The target is bacterial ribosome-binding factor A: MPSRRLFRVSESIRSVLARLVTRERTLEGKLITITGVEVSPDLRHAQVYVTHLDGSSPDADIIHTLNMLKEEWQGELNKTLHIKYTPRLHFHVDEAQRRGDRILQIMTEIEPPPSP

The starting binder is a nanobody, numbered sequentially along its chain: QVQLQESGGGLEQPGGSLRLSCATSGVIFSINHMGWYRQAPGKQRELVATFVNGRREYYADFVEGRFTISRDNAKNTVYLQMNGLRPEDTAVYYCHAIARLPGRLFAHHYWGQGTQVTVSS

This is the structural model for those sequences.
């Protein structure tokens, strides 16, 4: 369970990044959501988890695009957070949520809904 | 826990209309996305329409202006008005949300059980 400080910093980072995602044209149509942020106890690193609703983009392309934005976004965090060190961002696609969606899809294909 | 419950599906003729509703039960801290997917037999589930980050509407290209997503924020309910129905719109329609529960650090996906829409050919 994260400390109250770690929770507040994590939520602050998530909030800023969510707004940046909304404004970013290179992510338009990808339907990116920041699902969570975990900040290390020393506040030096932030693990950023995303999901994307665009069924056509591979995870690697999404991560590549986010990495191209990383330095700009770390600059925006630095301006906004007012903490001693801006955490370094590390991007991940949230595989567990993706896997749940895929399981539902397979179940529907195997067991089609009964006809009325 | 959070549950999504769809209603409003049924049988319709080409050119007809249906209105789907999705009600949310449970306590929610925030909603990032809420909208509709569909899945026809033998096809992959596809996004139909959603509210992006709780504000902007997104529609898949195949909607072609025929469907309208709307919401009642007081009830945490989302609607899909479907006009100009076509046989290819036949599918199970699922309500979907990405939302955070109170006290949780991470958002999660929530799915309804689905409602059948059938458009006769």
């Amino acid at each position: 369970m994260p400390s109250r400080r770690l929770f507040r910093v994590s939520e602050s980072i998530r909030s800023v990044l969510a707004r940046l995602v909304t404004r970013e044209r290179t992510l338009e149509g990808k339907l990116i959501t920041i699902t969570g942020v975990e900040v290390s106890p020393d506040l030096r690193h932030a693990q950023v988890y995303v999901t994307h609703l665009d069924g056509s983009s591979p995870d690697a392309d999404i991560i590549h695009t986010l990495n191209m934005l990383k330095e700009e976004w770390q600059g925006e965090l630095n301006k906004t957070l007012h903490i001693k060190y801006t955490p370094r961002l590390h991007f991940h696609v949230d595989e567990a949520q993706r896997r749940g969606d895929r399981i539902l899809q397979i179940m529907t294909e195997i067991e089609p809904p009964p006809s009325p | 826990q959070v549950q999504l419950q769809e209603s409003g599906g049924g049988l319709e003729q080409p050119g007809g209309s249906l209105r789907l509703s999705c009600a949310t039960s449970g306590v929610i801290f925030s909603i990032n996305h809420m909208g509709w997917y569909r899945q026809a037999p033998g096809k992959q589930r596809e996004l139909v329409a959603t509210f992006v980050n709780g504000r902007r509407e997104y529609y898949a290209d195949f909607v072609e202006g025929r469907f309208t997503i709307s919401r009642d924020n007081a009830k945490n309910t989302v609607y899909l008005q479907m006009n100009g129905l076509r046989p290819e719109d036949t599918a199970v329609y699922y309500c979907h949300a990405i939302a955070r529960l109170p006290g949780r650090l991470f958002a999660h996906h929530y799915w309804g059980q689905g409602t059948q829409v059938t458009v006769s050919s």

All structures here are computed, and every effect on binding reflects a prediction model's assessment of the interface, not a measurement.

What does R104L/L105E do to the starting design? In the binder's CDR3, R104 grazes target F7 and L105 packs against it. Computed binding goes down, so the start remains the working design. The model cannot place this mutant reliably, but a charged glutamate is probably a poor partner for an aromatic ring.

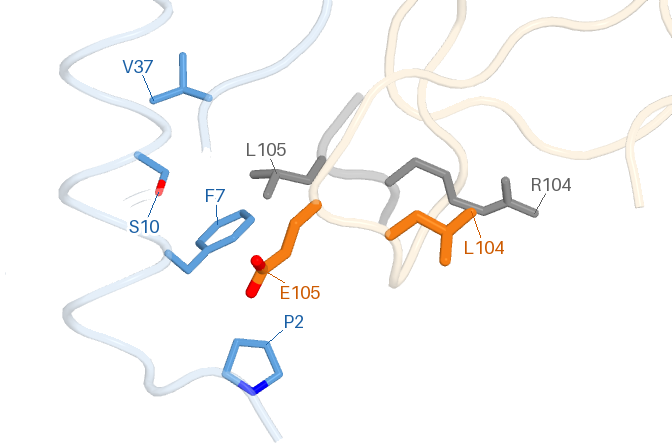
R104L/L105E near target F7 and V37, with old side chains gray, new ones orange and target residues blue. Here and below, any dashes link polar atoms that lie close in one sampled model; the text follows the consensus of the predictions, so the two can differ.

How does R55G/I98L compare? R55 in CDR2 has no lasting target contact, while I98 in CDR3 rests on target L53. The pair is predicted to be tolerated, without gain, and is not kept. The binder shifts, G55 stays free and L98 meets target T33, apparently trading one nonpolar contact for another.

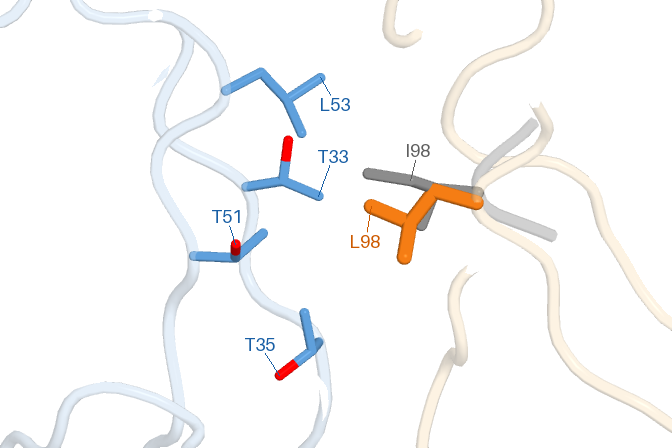
I98L among target T33, T35, T51 and L53.

What about I98L/R104L/L105D, which replaces residues touching target L53 and F7? This mutant underperforms the working design in silico and has no dependable pose. Since I98L was tolerated earlier, suspicion falls on the other mutations, especially another acid beside target F7.

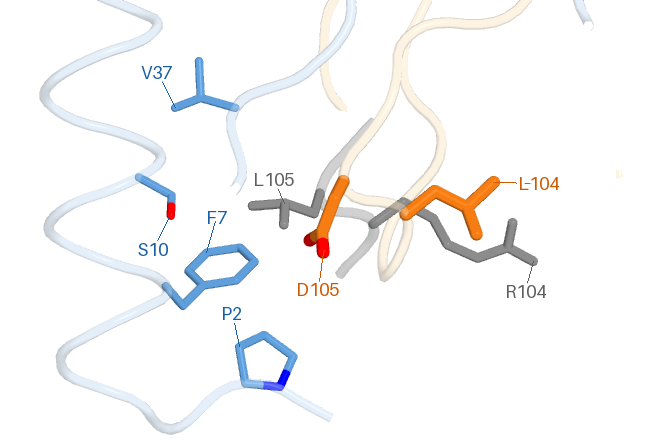
R104L/L105D laid onto the earlier pose, near target F7 and V37.

What happens with I98L/R100L? Alongside I98's contact with target L53, R100 in CDR3 forms a salt bridge with target E11 but lies near the like-charged target R14. The mutations are predicted to be severely damaging. No reliable pose emerges; a plausible cause is that leucine offers this charged patch no polar partner.

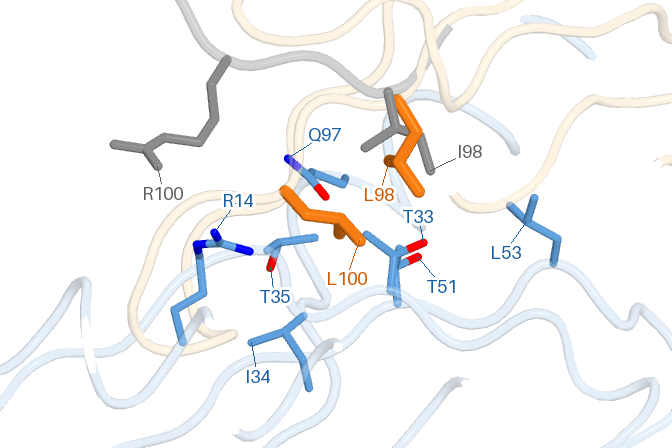
I98L/R100L laid onto the earlier pose, near target R14, T35 and L53.

How does H96Y/I98V fare? Both CDR3 residues face target L53, with H96 only brushing it. The mutant is less likely to bind, by the model. In a shifted pose, Y96 packs on target L53 and binder N32 gains a hydrogen bond to target T33, but V98 loses steady contact. Valine may be too short here.

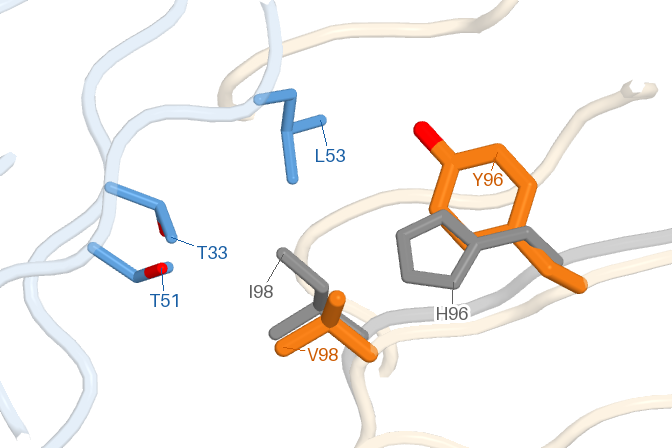
H96Y/I98V near target T33, T51 and L53.

What is the effect of N32Y/L105Y? N32 in CDR1 lies against target T33, and L105 against target F7. Computed binding drops. The binder moves, with Y32 packing on target R14 and T33. Y105 packs on target F7 and V37 and hydrogen-bonds to target S10 and the V37 backbone. These added contacts do not explain the decline.

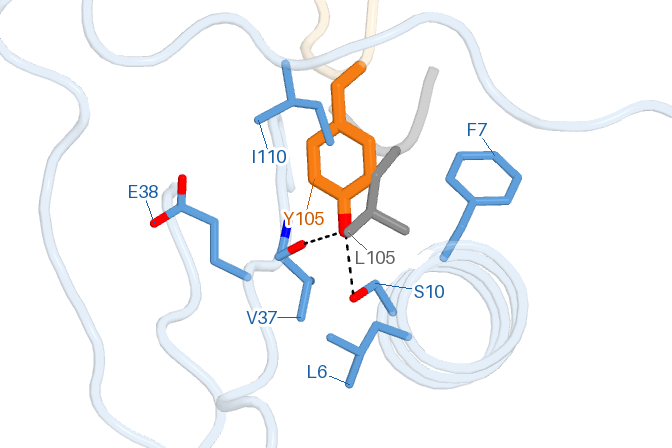
L105Y near target F7, S10 and V37.

Where does G103T/A107V land? In CDR3, G103 skims target F7, while A107 packs on target T35 and shares a backbone hydrogen bond with it. The mutant scores far below the working design in silico and cannot be placed reliably. Branched side chains might restrict the loop at 103 or crowd the backbone pairing at 107.

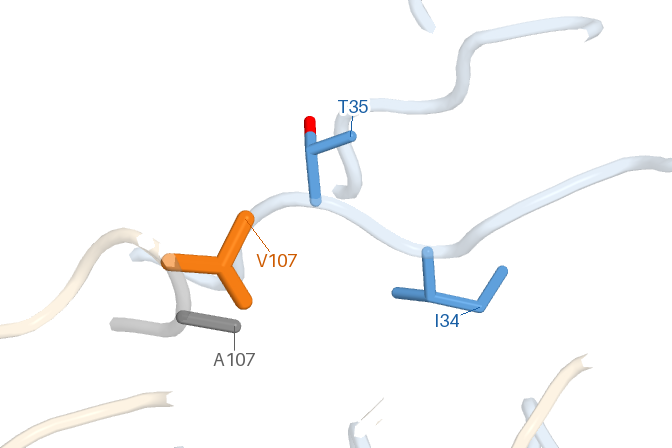
A107V beside target I34 and T35.

How does the model treat L105Y/F106L? L105 contacts target F7, and F106 lies across target G36, E38 and Y49. The pair is predicted to be damaging, and the pose is uncertain. Leucine may cover this strand surface less well than a flat ring, although L105Y could also be responsible.

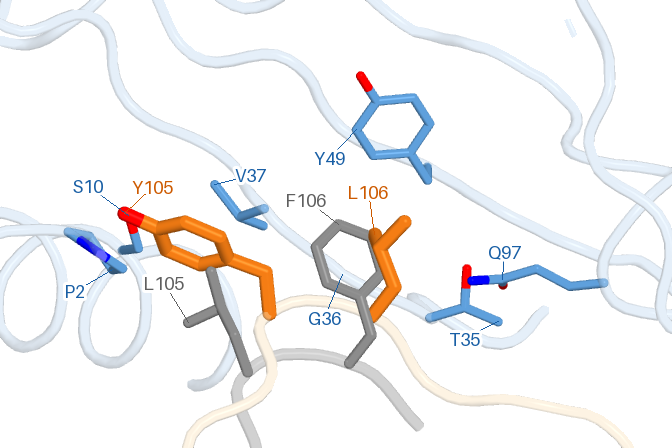
L105Y/F106L near target S10, G36, V37 and Y49.

What follows from H33Y/R56Q/R100H? H33 in CDR1 packs on target L31, T33 and L53 and hydrogen-bonds to T33. R56 in CDR2 has no steady partner, and R100 pairs with target E11 near R14. Computed binding goes up, making this the working design.

In a shifted pose, Y33 hydrogen-bonds to the target's L31 backbone and packs on its T33, T51 and L53. Q56 meets target L31. H100 packs on target R14 and T35 and hydrogen-bonds to the T35 backbone. Binder S30 gains a hydrogen bond to target R14, and binder N32 gains them to target T33 and the I34 backbone. Less charge repulsion and better strand contact may both help, but no mutation can be credited alone.

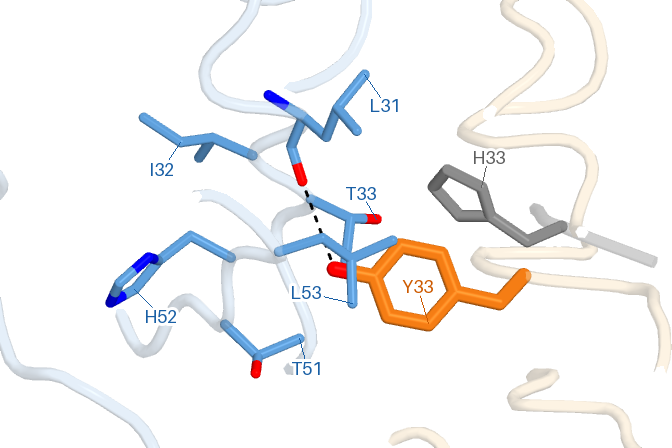
H33Y among target L31, T33, T51 and L53.

What does L105V/H109T do next? L105 now touches target F7 and E11, while H109 in CDR3 packs on and hydrogen-bonds to target Q97. The mutant outperforms the working design in silico and replaces it. V105 packs on target P2 and F7, T109 retains a hydrogen bond to target Q97, and binder H100 gains one to target R14. Smaller side chains may let the loop settle better, despite some lost contacts elsewhere.

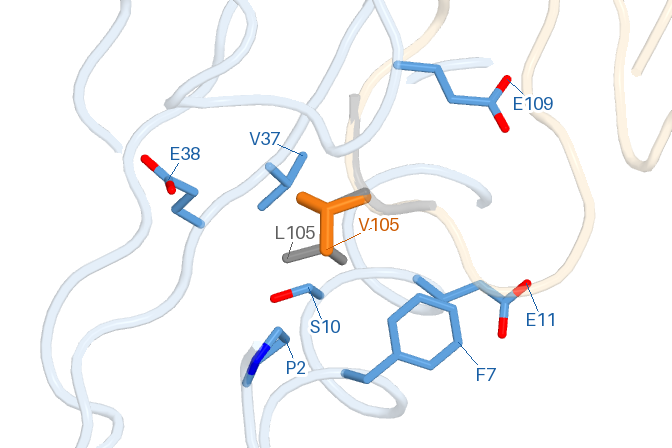
L105V near target P2, F7 and E11.

How about I98L/Y110F? I98 now rests on target Q97, and Y110 in CDR3 has no stable contact. The pair is predicted to be advantageous and is carried forward. L98 only brushes the target, while F110 packs on target L104 and binder N53 on target T22. Because I98L brought no gain in an earlier pairing, the new hydrophobic contact of F110 is the likelier contributor.

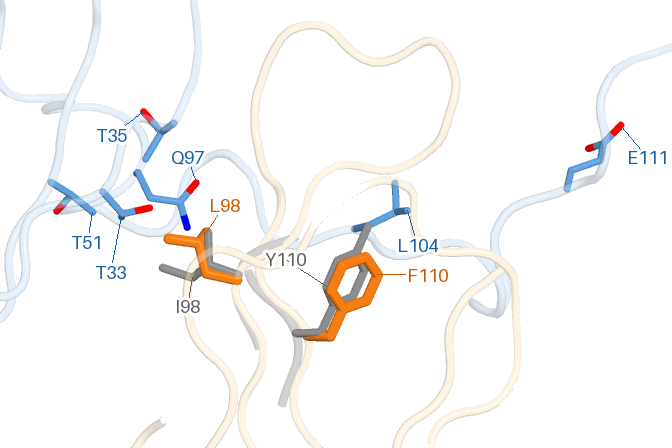
I98L/Y110F near target T35, T51, Q97 and L104.

What comes of Q56I/L98K? Q56 grazes target G29 and L31, and L98 lightly touches target T33, T35, T51 and Q97. The mutant scores below the working design in silico. I56 reaches target T22, while K98 packs on target T51, hydrogen-bonds to Q97 and forms a salt bridge with D101. However, binder N53 loses its packing on target T22, and binder F106 and A107 lose target R102, which may outweigh the gains.

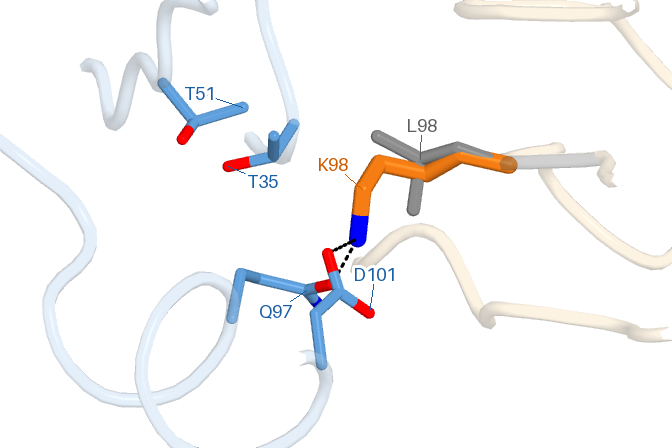
L98K near target T51, Q97 and D101, with the old binder laid onto the new pose.

How does S30R/T109L perform? S30 in CDR1 hydrogen-bonds to target R14. T109 now pairs its backbone with target R102 and L104 and packs on I103. By the model, this mutant is less likely to bind. L109 preserves those contacts, and R30 forms a salt bridge with target E11. Yet R30 also presses against target R14, which loses its hydrogen bond to binder H100, so charge repulsion is a reasonable suspect.

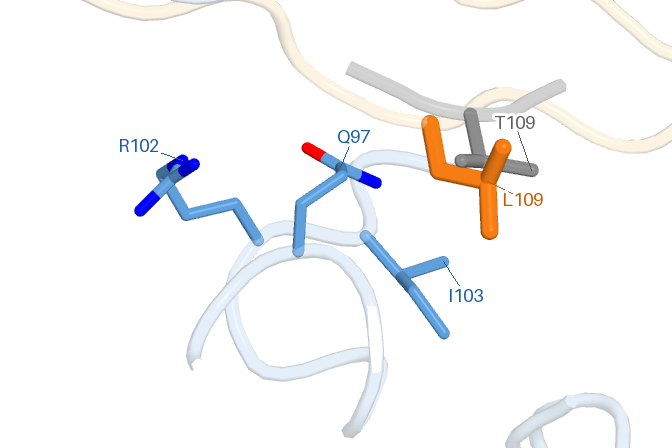
T109L beside target Q97, R102 and I103.

What does N32D/H100L bring? N32 hydrogen-bonds to target T33 and the I34 backbone, and H100 to target R14 and the T35 backbone. Computed binding falls sharply, with no trustworthy pose. Aspartate lacks asparagine's donor group and leucine's side chain cannot hydrogen-bond, so either could disrupt this polar network.

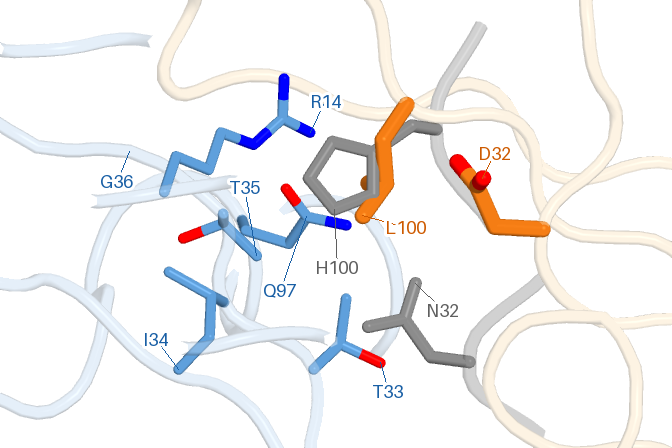
N32D/H100L near target R14, T33, I34 and T35.

What is the result of Y58V/L98T/A107S? Y58 in CDR2 packs on target L31, L98 makes light contacts around target T35, and A107 forms backbone hydrogen bonds with target T35 and R102. The mutant underperforms badly in silico. V58 and S107 keep their partners, T98 just reaches target Q97, and binder H100 loses its hydrogen bond to target R14. Reduced nonpolar bulk may matter, but the contacts hardly account for so large a drop.

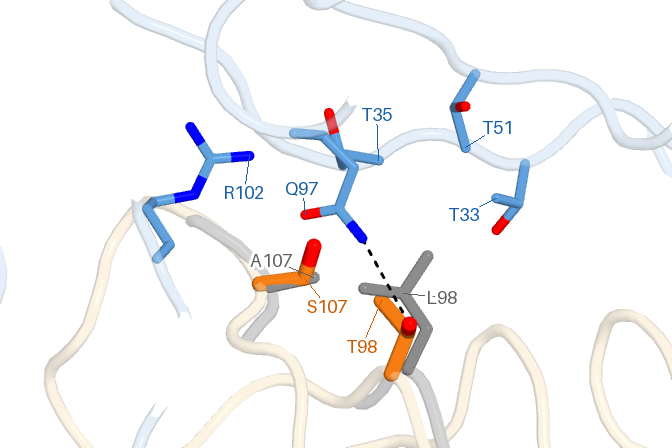
L98T/A107S near target T35, Q97 and R102.

How does Y33G/L98A turn out? Y33 spans target L31, T33, T51 and L53, and L98 brushes part of the same surface. The mutations are predicted to be highly damaging. G33 has no steady contact and A98 only skims target Q97, probably leaving the strand surface poorly covered.

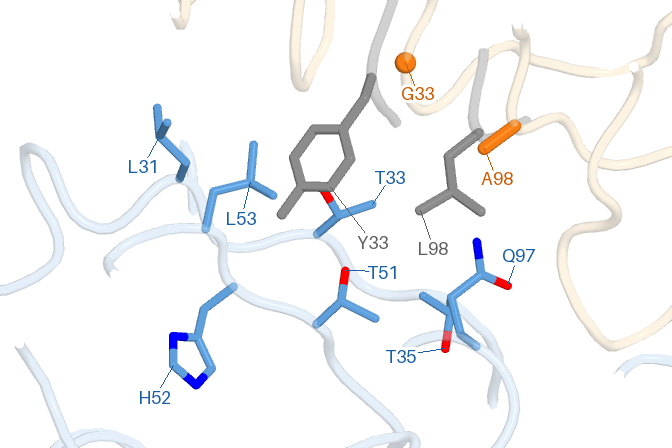
Y33G/L98A near target L31, T33, T51 and L53.

And Y33D/N53T? Next to Y33's patch, N53 in CDR2 packs on target T22 and T33 and hydrogen-bonds to T33 and the I32 backbone. Computed binding goes down steeply. D33 makes no lasting contact, T53 only grazes target T22, and binder T109 loses its backbone bond to target L104. The shorter side chains seem unable to replace the ring and the amide.

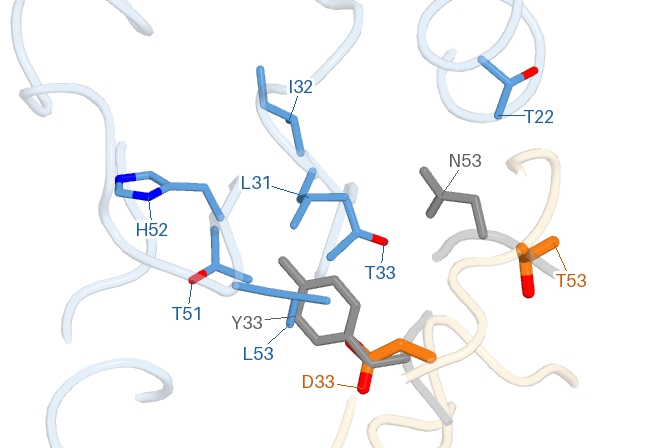
Y33D/N53T near target T22, L31, I32 and T33.

What does T50L/R104L change? T50 in CDR2 brushes target L53, and R104 brushes target F7, E11 and L104. The mutant scores level with the working design in silico and is not adopted. Both leucines remain marginal contacts. This tolerance suggests that the acids at 105, more than R104L, caused the earlier declines, though the background differs.

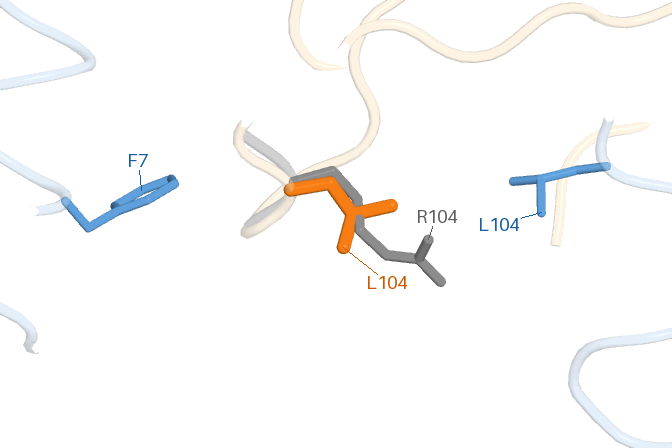
Binder mutation R104L near target F7 and L104.

The best design overall carries H33Y/R56Q/I98L/R100H/L105V/H109T/Y110F. It has a confidently modelled interface and is far more likely to bind than the start, by the model: QVQLQESGGGLEQPGGSLRLSCATSGVIFSINYMGWYRQAPGKQRELVATFVNGRQEYYADFVEGRFTISRDNAKNTVYLQMNGLRPEDTAVYYCHALAHLPGRVFAHTFWGQGTQVTVSS

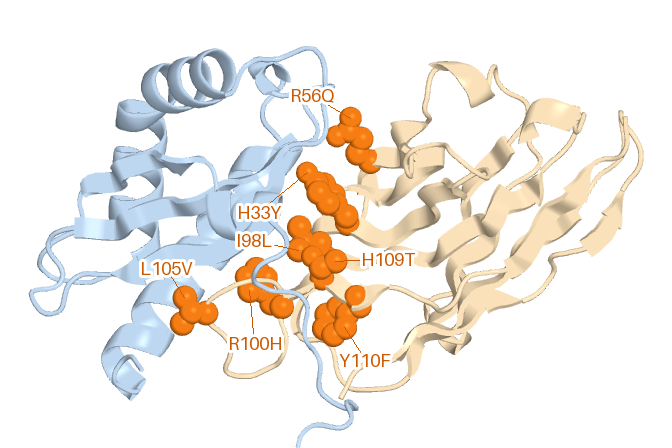
The final complex, with the target pale blue, the binder pale orange and side chains that differ from the start as orange spheres.

The predictions favor a binder that covers the target's surface from L31 to E38 and hydrogen-bonds to its backbone, though mutations were always tested in groups. That means tyrosine at binder position 33 over target L31, T33, T51 and L53, asparagines at 32 and 53 around target T33, and serine at 30 and histidine at 100 beside target R14. Along CDR3, they favor a compact hydrophobic residue at 105 against target F7, phenylalanine at 106 over target G36 and Y49, and alanine at 107 against target T35. Binder T109 pairs with the backbone of target R102 and L104, and F110 packs on the latter.

The predictions argue against acids or tyrosine at binder position 105, leucine at 100, loss of the ring at 33, short side chains or lysine at 98, and arginine crowding target R14.